Redesigning a nanobody against a bacterial dCTP deaminase

The nanobody covered a patch on a bacterial dUMP-forming dCTP deaminase where the end of a helix, several short strands and the neighbouring loops meet. Acidic and basic side chains lay there among small residues and exposed backbone. All structures and changes in binding described here were computed, and none was measured.

Target sequence: MILSGKEIKKQVIKGSIAIDPFSDDQINPNSYNLRLHPDLLVYDNDVLDMREKNSASPLAIPENGLLLEPHKLYLGRTVERTSTDKYVPMLEGRSSVGRLGLFIHITAGFGDIGFDGFWTLEIFCVQPIRIYSGLEICQIFYHTIDGDFDLYRSKKYQSNKGVQPSMLYKDFEK

Starting nanobody: DVQLVESGGGLVQPGGSLRLSCAASESNYVRGSMAWYRQGPGEQRELVAVIRLGDRTKYADSVKGRFTISRDNAKNMVYLLMSNLRPEDTAVYYCNRPDEEPWGQGTQVTVSS

Backbone model:
Amino acid sequence: MILSGKEIKKQVIKGSIAIDPFSDDQINPNSYNLRLHPDLLVYDNDVLDMREKNSASPLAIPENGLLLEPHKLYLGRTVERTSTDKYVPMLEGRSSVGRLGLFIHITAGFGDIGFDGFWTLEIFCVQPIRIYSGLEICQIFYHTIDGDFDLYRSKKYQSNKGVQPSMLYKDFEK
Amino acid sequence: DVQLVESGGGLVQPGGSLRLSCAASESNYVRGSMAWYRQGPGEQRELVAVIRLGDRTKYADSVKGRFTISRDNAKNMVYLLMSNLRPEDTAVYYCNRPDEEPWGQGTQVTVSS
Repeated sequence: MILSGKEIKKQVIKGSIAIDPFSDDQINPNSYNLRLHPDLLVYDNDVLDMREKNSASPLAIPENGLLLEPHKLYLGRTVERTSTDKYVPMLEGRSSVGRLGLFIHITAGFGDIGFDGFWTLEIFCVQPIRIYSGLEICQIFYHTIDGDFDLYRSKKYQSNKGVQPSMLYKDFEK
Repeated sequence: DVQLVESGGGLVQPGGSLRLSCAASESNYVRGSMAWYRQGPGEQRELVAVIRLGDRTKYADSVKGRFTISRDNAKNMVYLLMSNLRPEDTAVYYCNRPDEEPWGQGTQVTVSS
């Protein structure tokens, strides 16, 4: 079952869902829009290696916009911090954003119950595009879950404070 | 079945303090998100404070800076420290996981001179 936008607001008021900050203007019929924070990371090297800790440098979106380059990965984050112990959080892009050739892949768009943090966004474009912070760049929606589950498993990106680069290199460390 | 028992309420003068306690019957129950709610006479139950997995807290605007939620996982206890109490804080206070049933009997807090 997917929560309606009205139900999402009700659960935020009741405390079972946290979306901080929260705005009524961002509510959709069955989701909630999340905004792009101005802080980005860009990997320093042209070639990334999945076995390596790839260094990344900060890049901020200025008030008058940032011109993105094609064939370059930008890591961003949502303005909103979200948390729930009760529902499965899910992120999806928005079609109007994708129709400009601006693609947002959400690293763990199928989120774990108990996740508390900002969502890392993988951002790329097919041709040069100017982007702005505060854009409602993606949407979150919530599923009910059936059966027992363990709240204590998610550690890798839990309670983050900002944009997080890949930690895949840790899977190759024994 | 987890049972949640609220205690520590009472009569207090404006500007006074109280510490509410919530005891859970199951081990590790309070490690998940826990919340305090209150219900005044003729009012709907409202959220007062939440402590989430990872110990992040959030407060209703009306109690920010005056109330502190905390927990002791080893004792299966959740607490609400209330300071600088006002007459409008008069209510029955309940603890629970956010938006879950059933509710306990609560503990009455009355702020009057």

Residues are numbered sequentially along each chain, without an antibody numbering scheme. At the start, the binder's CDR1 met the target's D85, CDR2 reached from G15 across A18 and D20 to Y152, and CDR3 lay by K14 and K86. Each trial was made on the running best and compared with it.

Trial 1. R31H in CDR1 was paired with R52L in CDR2. R31 had no steady target contact, while R52 hydrogen-bonded to the backbone of the target's G15 and rested against A18. The pair was expected to reduce affinity, and the starting design stayed. The variant had no reliable pose. Leucine's side chain cannot form a hydrogen bond, a plausible cost, though R31H may have contributed.

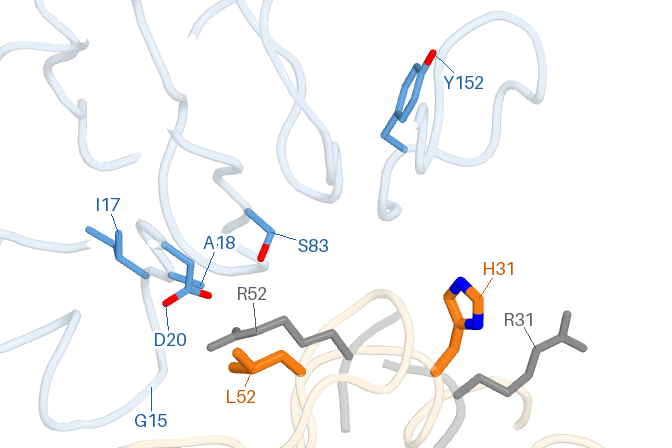
Binder substitutions R52L and R31H near the target's G15, A18 and Y152, with old side chains gray, new ones orange and target residues blue. In every panel, a dashed line is a polar contact in that particular model; the text goes by what most predictions agree on, which may be fewer bonds.

Trial 2. R56N in CDR2 came with D99W in CDR3. R56 formed salt bridges with the target's D20 and D116, but lay against the like-charged R81. D99 formed a salt bridge with the target's K14 and hydrogen-bonded to Q11 and, through backbone, K86. Reduced affinity was predicted, so neither was kept. No dependable pose emerged, perhaps because both substitutions removed charges that had partners on the target.

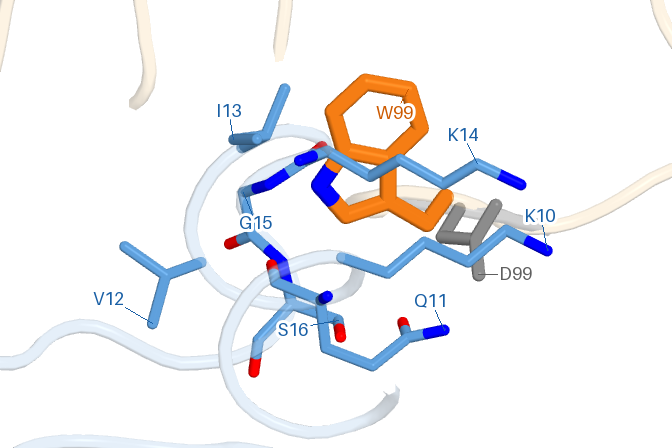
Binder substitution D99W, laid onto the earlier design's pose, near the target's Q11 and K14.

Trial 3. G54K and R56W both changed CDR2. G54 had no lasting contact, and R56 sat among the target's D20, R81 and D116. Together they were expected to enhance affinity, and the variant became the running best. W56 spread over the target's A18, D20, R81, S83 and D116, while K54 met Q158. The binder's L53 gained the target's G114, and its K58 lost contact with D20. A broad, neutral ring probably suited this patch by covering it without repelling R81, although the credit belonged to the pair.

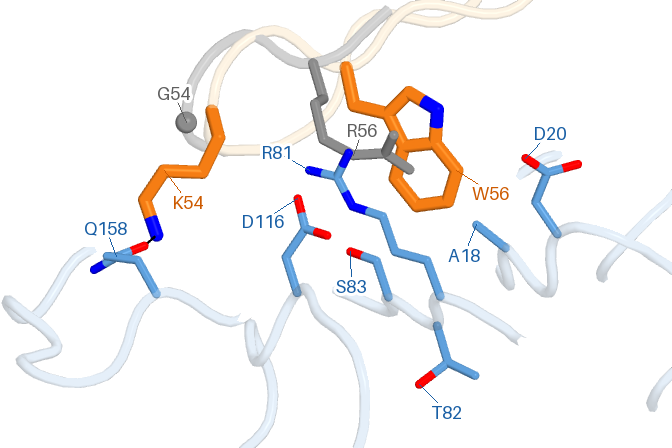
Binder substitutions R56W and G54K with the target's A18, D20, R81, D116 and Q158.

Trial 4. N28E in CDR1 was combined with D99Y. N28 rested on the target's Y152, and D99 paired with the target's K14. The prediction was a large reduction in affinity, and both were discarded. The binder could not be placed with confidence. Tyrosine, like tryptophan, lacks the negative charge that complemented K14, though the new acid at position 28 could also have mattered.

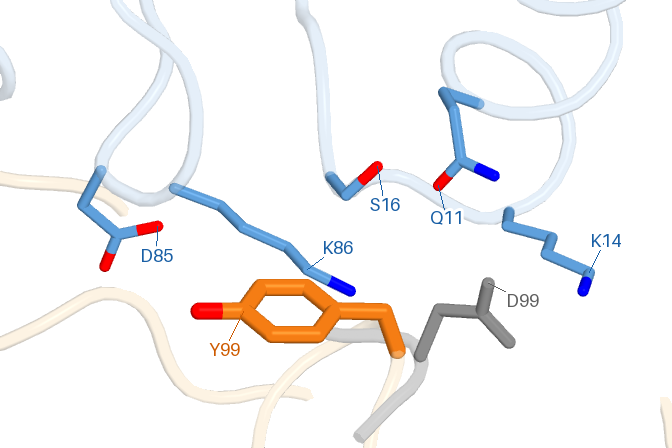
Binder substitution D99Y near the target's Q11, K14 and K86.

Trial 5. G32L in CDR1 accompanied D99M. G32 only grazed the target's D85 and L151, while D99 held its salt bridge to the target's K14. Affinity was expected to fall sharply, leaving the running best unchanged. No clear pose was found. Flexible methionine offered K14 no more charge than the aromatic rings had, and leucine may have crowded a place where glycine fitted.

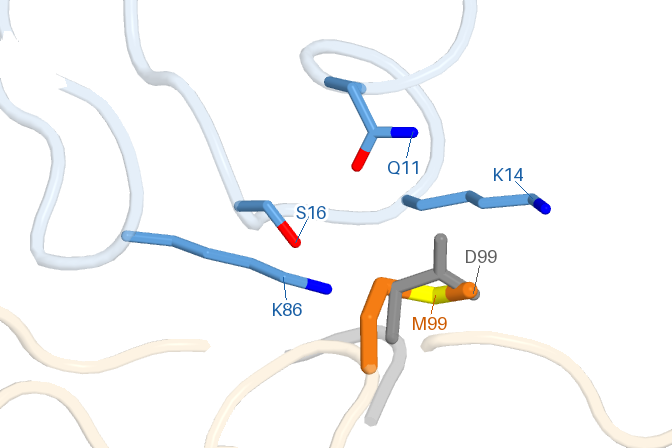
Binder substitution D99M beside the target's Q11, K14 and K86.

Trial 6. K54H and W56Y altered CDR2. K54 touched the target's Q158, and W56 covered the patch around A18, D20 and R81. This combination was expected to reduce affinity greatly and was dropped. Its pose was uncertain. Tyrosine is aromatic but may cover too little of the patch, and histidine lacks lysine's reach and dependable charge.

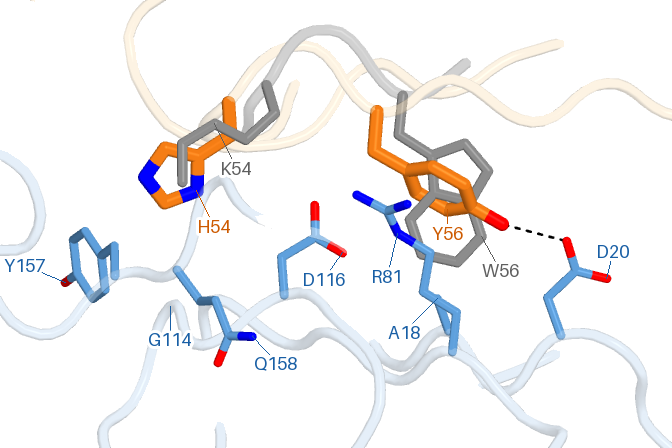
Binder substitutions W56Y and K54H with the target's A18, D20, R81 and Q158.

Trial 7. K54M was joined by W56R, which restored the starting arginine. Again, K54 lay against the target's Q158 and W56 over the patch around R81. A steep loss of affinity was predicted, and the running best stood. Without a trustworthy pose, the cause could only be inferred. Arginine would bring positive charge back beside R81, while methionine kept roughly lysine's length without its charge.

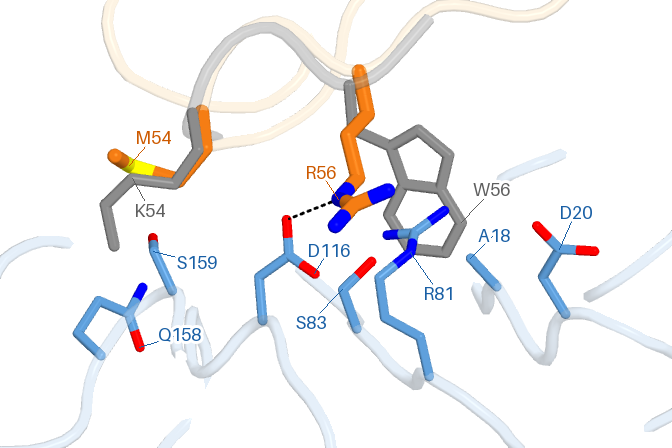
Binder substitutions W56R and K54M near the target's D20, R81, D116 and Q158.

Trial 8. R31I and S33D both fell in CDR1. R31 brushed the target's Y152, while S33 hydrogen-bonded to the target's D85 through both side chain and backbone. The variant was expected to have much lower affinity and was set aside. It gave no convincing pose. Replacing a small hydroxyl donor with a carboxylate would probably cost a hydrogen bond and repel D85, whatever R31I added.

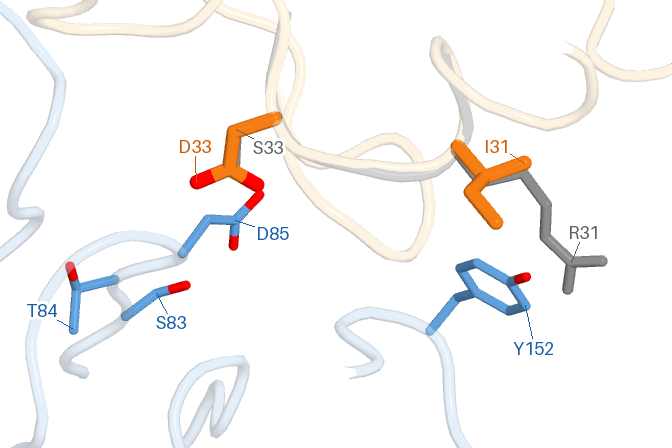
Binder substitutions S33D and R31I, laid onto the earlier design's pose, near the target's D85 and Y152.

Trial 9. R52Y and L53S changed neighbours in CDR2. R52 bonded to the backbone of the target's G15 and lay on A18, and L53 touched G114. The pair was expected to enhance affinity greatly and became the running best. Y52 kept both of arginine's contacts, while S53 only skimmed the target's D85 and G114. The binder's K54 now lay against the target's D116, its K58 regained the salt bridge to D20, and its D99 lost the bond to Q11. A stiffer donor and a smaller neighbour may have let the loop settle better, but the contacts did not fully explain so large a gain.

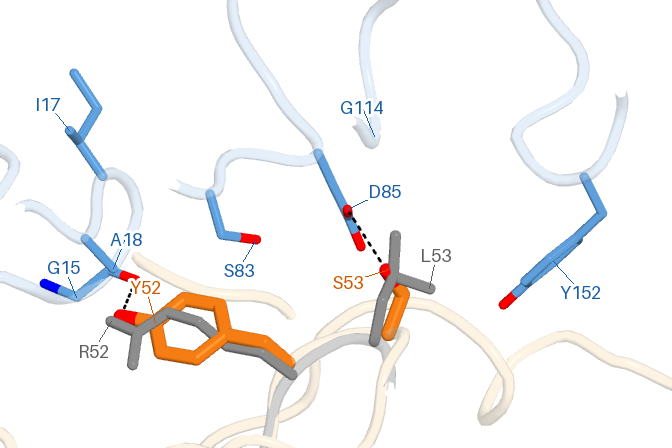
Binder substitutions R52Y and L53S with the target's G15, A18, D85 and G114.

Trial 10. S53V was paired with P98N in CDR3. S53 had only faint contact with the target's D85 and G114, and P98 rested on G15 and S16. Enhanced affinity was predicted, and both were carried forward. V53 pressed against the target's D85. N98 hydrogen-bonded to D85 and lay against S16 and K86, making backbone hydrogen bonds with both. The binder's E100 gained a salt bridge to K86, while its S33 lost packing on D85 and its D99 lost the backbone bond to K86. Asparagine has the backbone NH and polar side chain that proline lacks, which probably helped, alongside valine's closer fit.

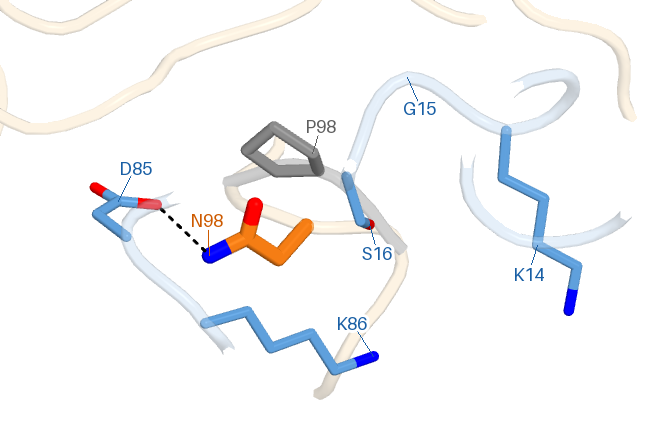
Binder substitution P98N among the target's S16, D85 and K86.

Trial 11. S33K came with Y52I. S33 hydrogen-bonded to the target's D85, and Y52 bonded to the G15 backbone while lying against G15, A18 and S83. These substitutions were expected to reduce affinity markedly, so they were not kept. The pose was unresolved. Lysine's charge suits D85 in principle, but it may be too long for serine's place, and isoleucine's side chain could not bond to G15.

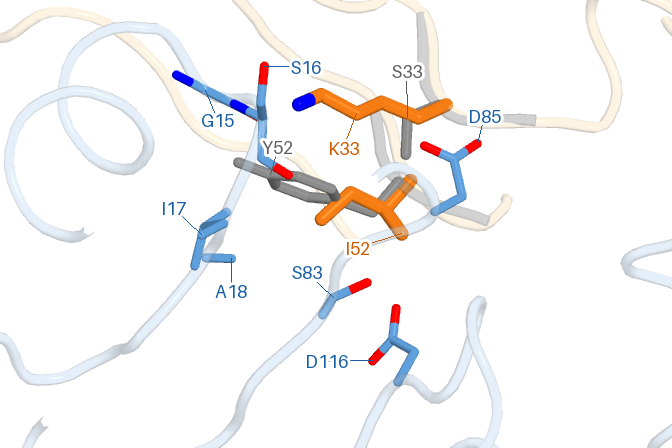
Binder substitutions Y52I and S33K, laid onto the earlier design's pose, near the target's G15, A18 and D85.

Trial 12. V50H in CDR2 accompanied N98Q. V50 scarcely reached the target's G15, whereas N98 bonded to S16, D85 and K86. Predicted affinity dropped steeply, and the running best was retained. No firm pose was obtained. Glutamine's extra methylene may have carried the amide past its partner, or the larger histidine may have disturbed the fit.

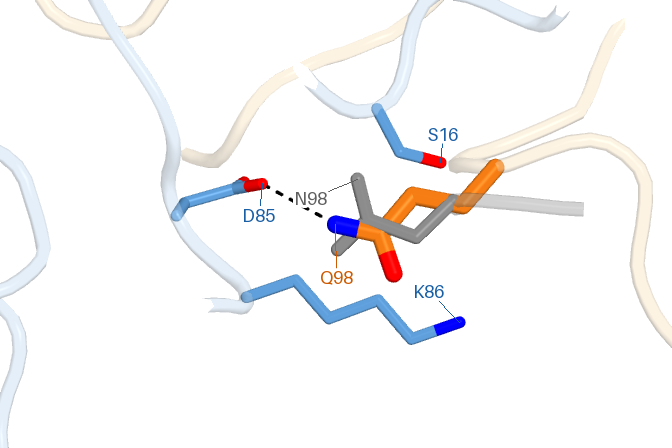
Binder substitution N98Q beside the target's S16, D85 and K86.

Trial 13. S33A was combined with Y52Q. S33 offered its hydroxyl to the target's D85, and Y52 lay across G15, A18 and S83. A large reduction in affinity was expected, and neither went forward. The variant lacked a reliable pose. Alanine is small but has no hydroxyl, and glutamine, though a donor, may lack the reach to G15 that arginine and tyrosine shared.

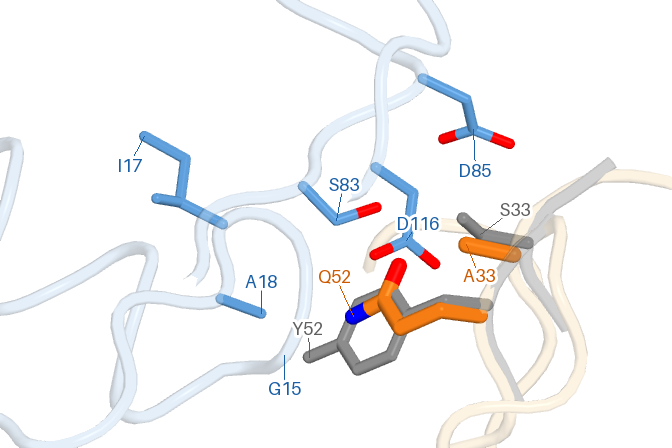
Binder substitutions Y52Q and S33A with the target's G15, A18 and D85.

Trial 14. R31V and S33Y changed CDR1. By this stage R31 lay against the target's Y152 and made a backbone hydrogen bond with it, while S33 still held D85. The pair was expected to reduce affinity substantially and was dropped. No secure placement was found. Tyrosine would put its hydroxyl much farther out than serine did, and the shorter valine may have lost contact with Y152.

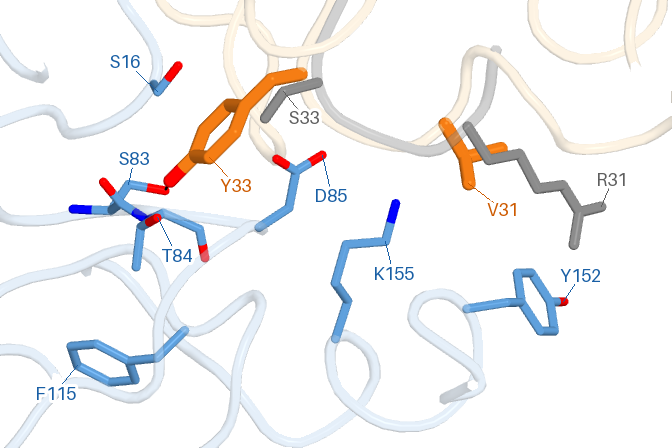
Binder substitutions S33Y and R31V near the target's D85 and Y152.

Trial 15. N28I came with W56Q. N28 had only slight contact with the target's Y152, while W56 covered A18, D20, R81, T82 and S83. Much weaker binding was predicted, so the running best stayed. The model offered no dependable pose. Glutamine probably could not replace tryptophan's broad face, although an effect of N28I could not be excluded.

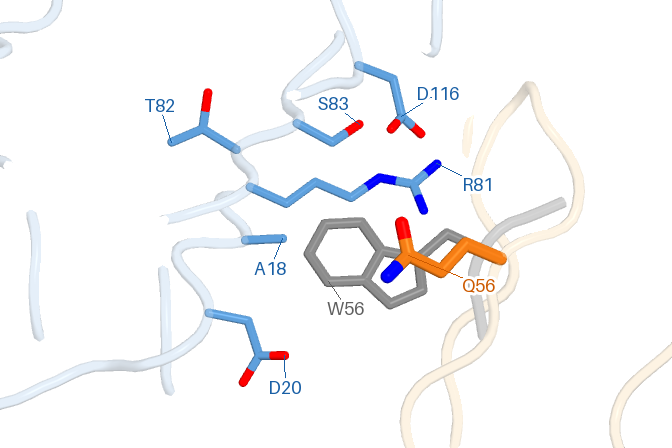
Binder substitution W56Q, laid onto the earlier design's pose, near the target's A18, D20, R81 and S83.

Trial 16. Y52H and K54N both lay in CDR2. Y52 bonded to the backbone of the target's G15, and K54 rested against D116. Affinity was expected to be greatly reduced, and both were discarded. The pose was again uncertain. Histidine may be too short to reach G15, and asparagine removed a long, positive side chain from beside an acid.

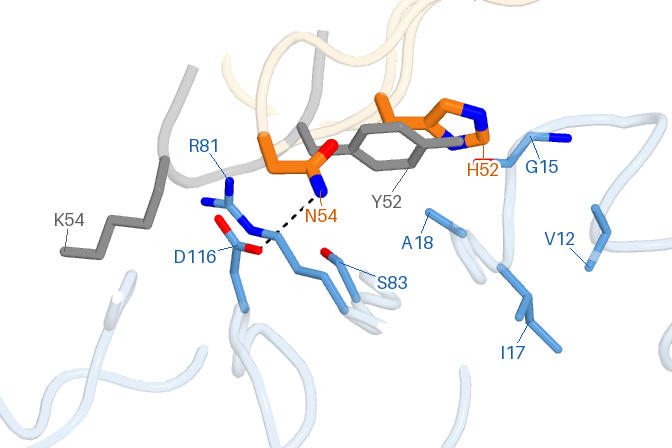
Binder substitutions Y52H and K54N with the target's G15, A18 and D116.

The best design overall came from trial 10 and differed from the start by R52Y, L53V, G54K, R56W and P98N. Its modelled interface was confident, and its expected affinity was far higher than that of the starting nanobody.

Final nanobody: DVQLVESGGGLVQPGGSLRLSCAASESNYVRGSMAWYRQGPGEQRELVAVIYVKDWTKYADSVKGRFTISRDNAKNMVYLLMSNLRPEDTAVYYCNRNDEEPWGQGTQVTVSS

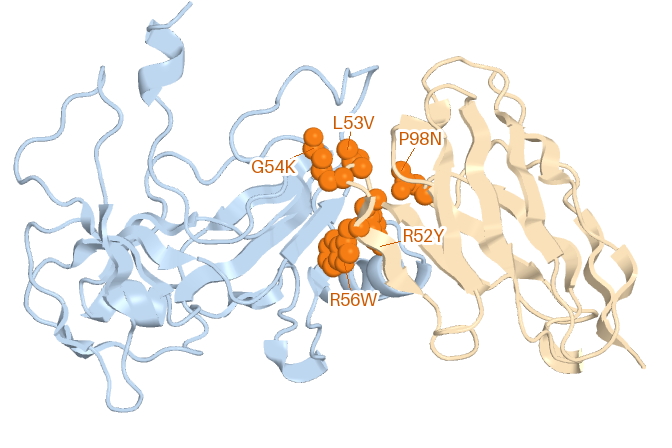
The whole final complex, with the target pale blue, the binder pale orange and side chains that differ from the start as orange spheres.

Because substitutions came in pairs, the preferences of single positions remain inferences. In the binder's CDR2, the predictions favor a long hydrogen-bond donor at position 52, preferably tyrosine, for the target's G15 backbone, and tryptophan at 56 to cover A18, D20 and R81 through S83. They also favor compact valine at 53 against the target's D85, and lysines at 54 and 58 beside its D116 and D20.

In CDR1, they favor keeping serine at 33 for the target's D85 and the binder's R31 and G32 against its Y152. In CDR3, they favor asparagine at 98 for the target's S16, D85 and K86, followed by acids at 99 and 100 for its K14 and K86. The binder's framework residues Y37 and L47 also met the target's K14, but were never varied.

The predictions argue against shorter side chains at binder position 52, smaller or positive ones at 56, and giving up the small hydroxyl at 33, the lysine at 54 or the negative charge at 99. Even conservative substitutions such as W56Y and N98Q appeared in variants with much lower expected affinity, suggesting that this surface needs the right length and shape as well as the right chemistry.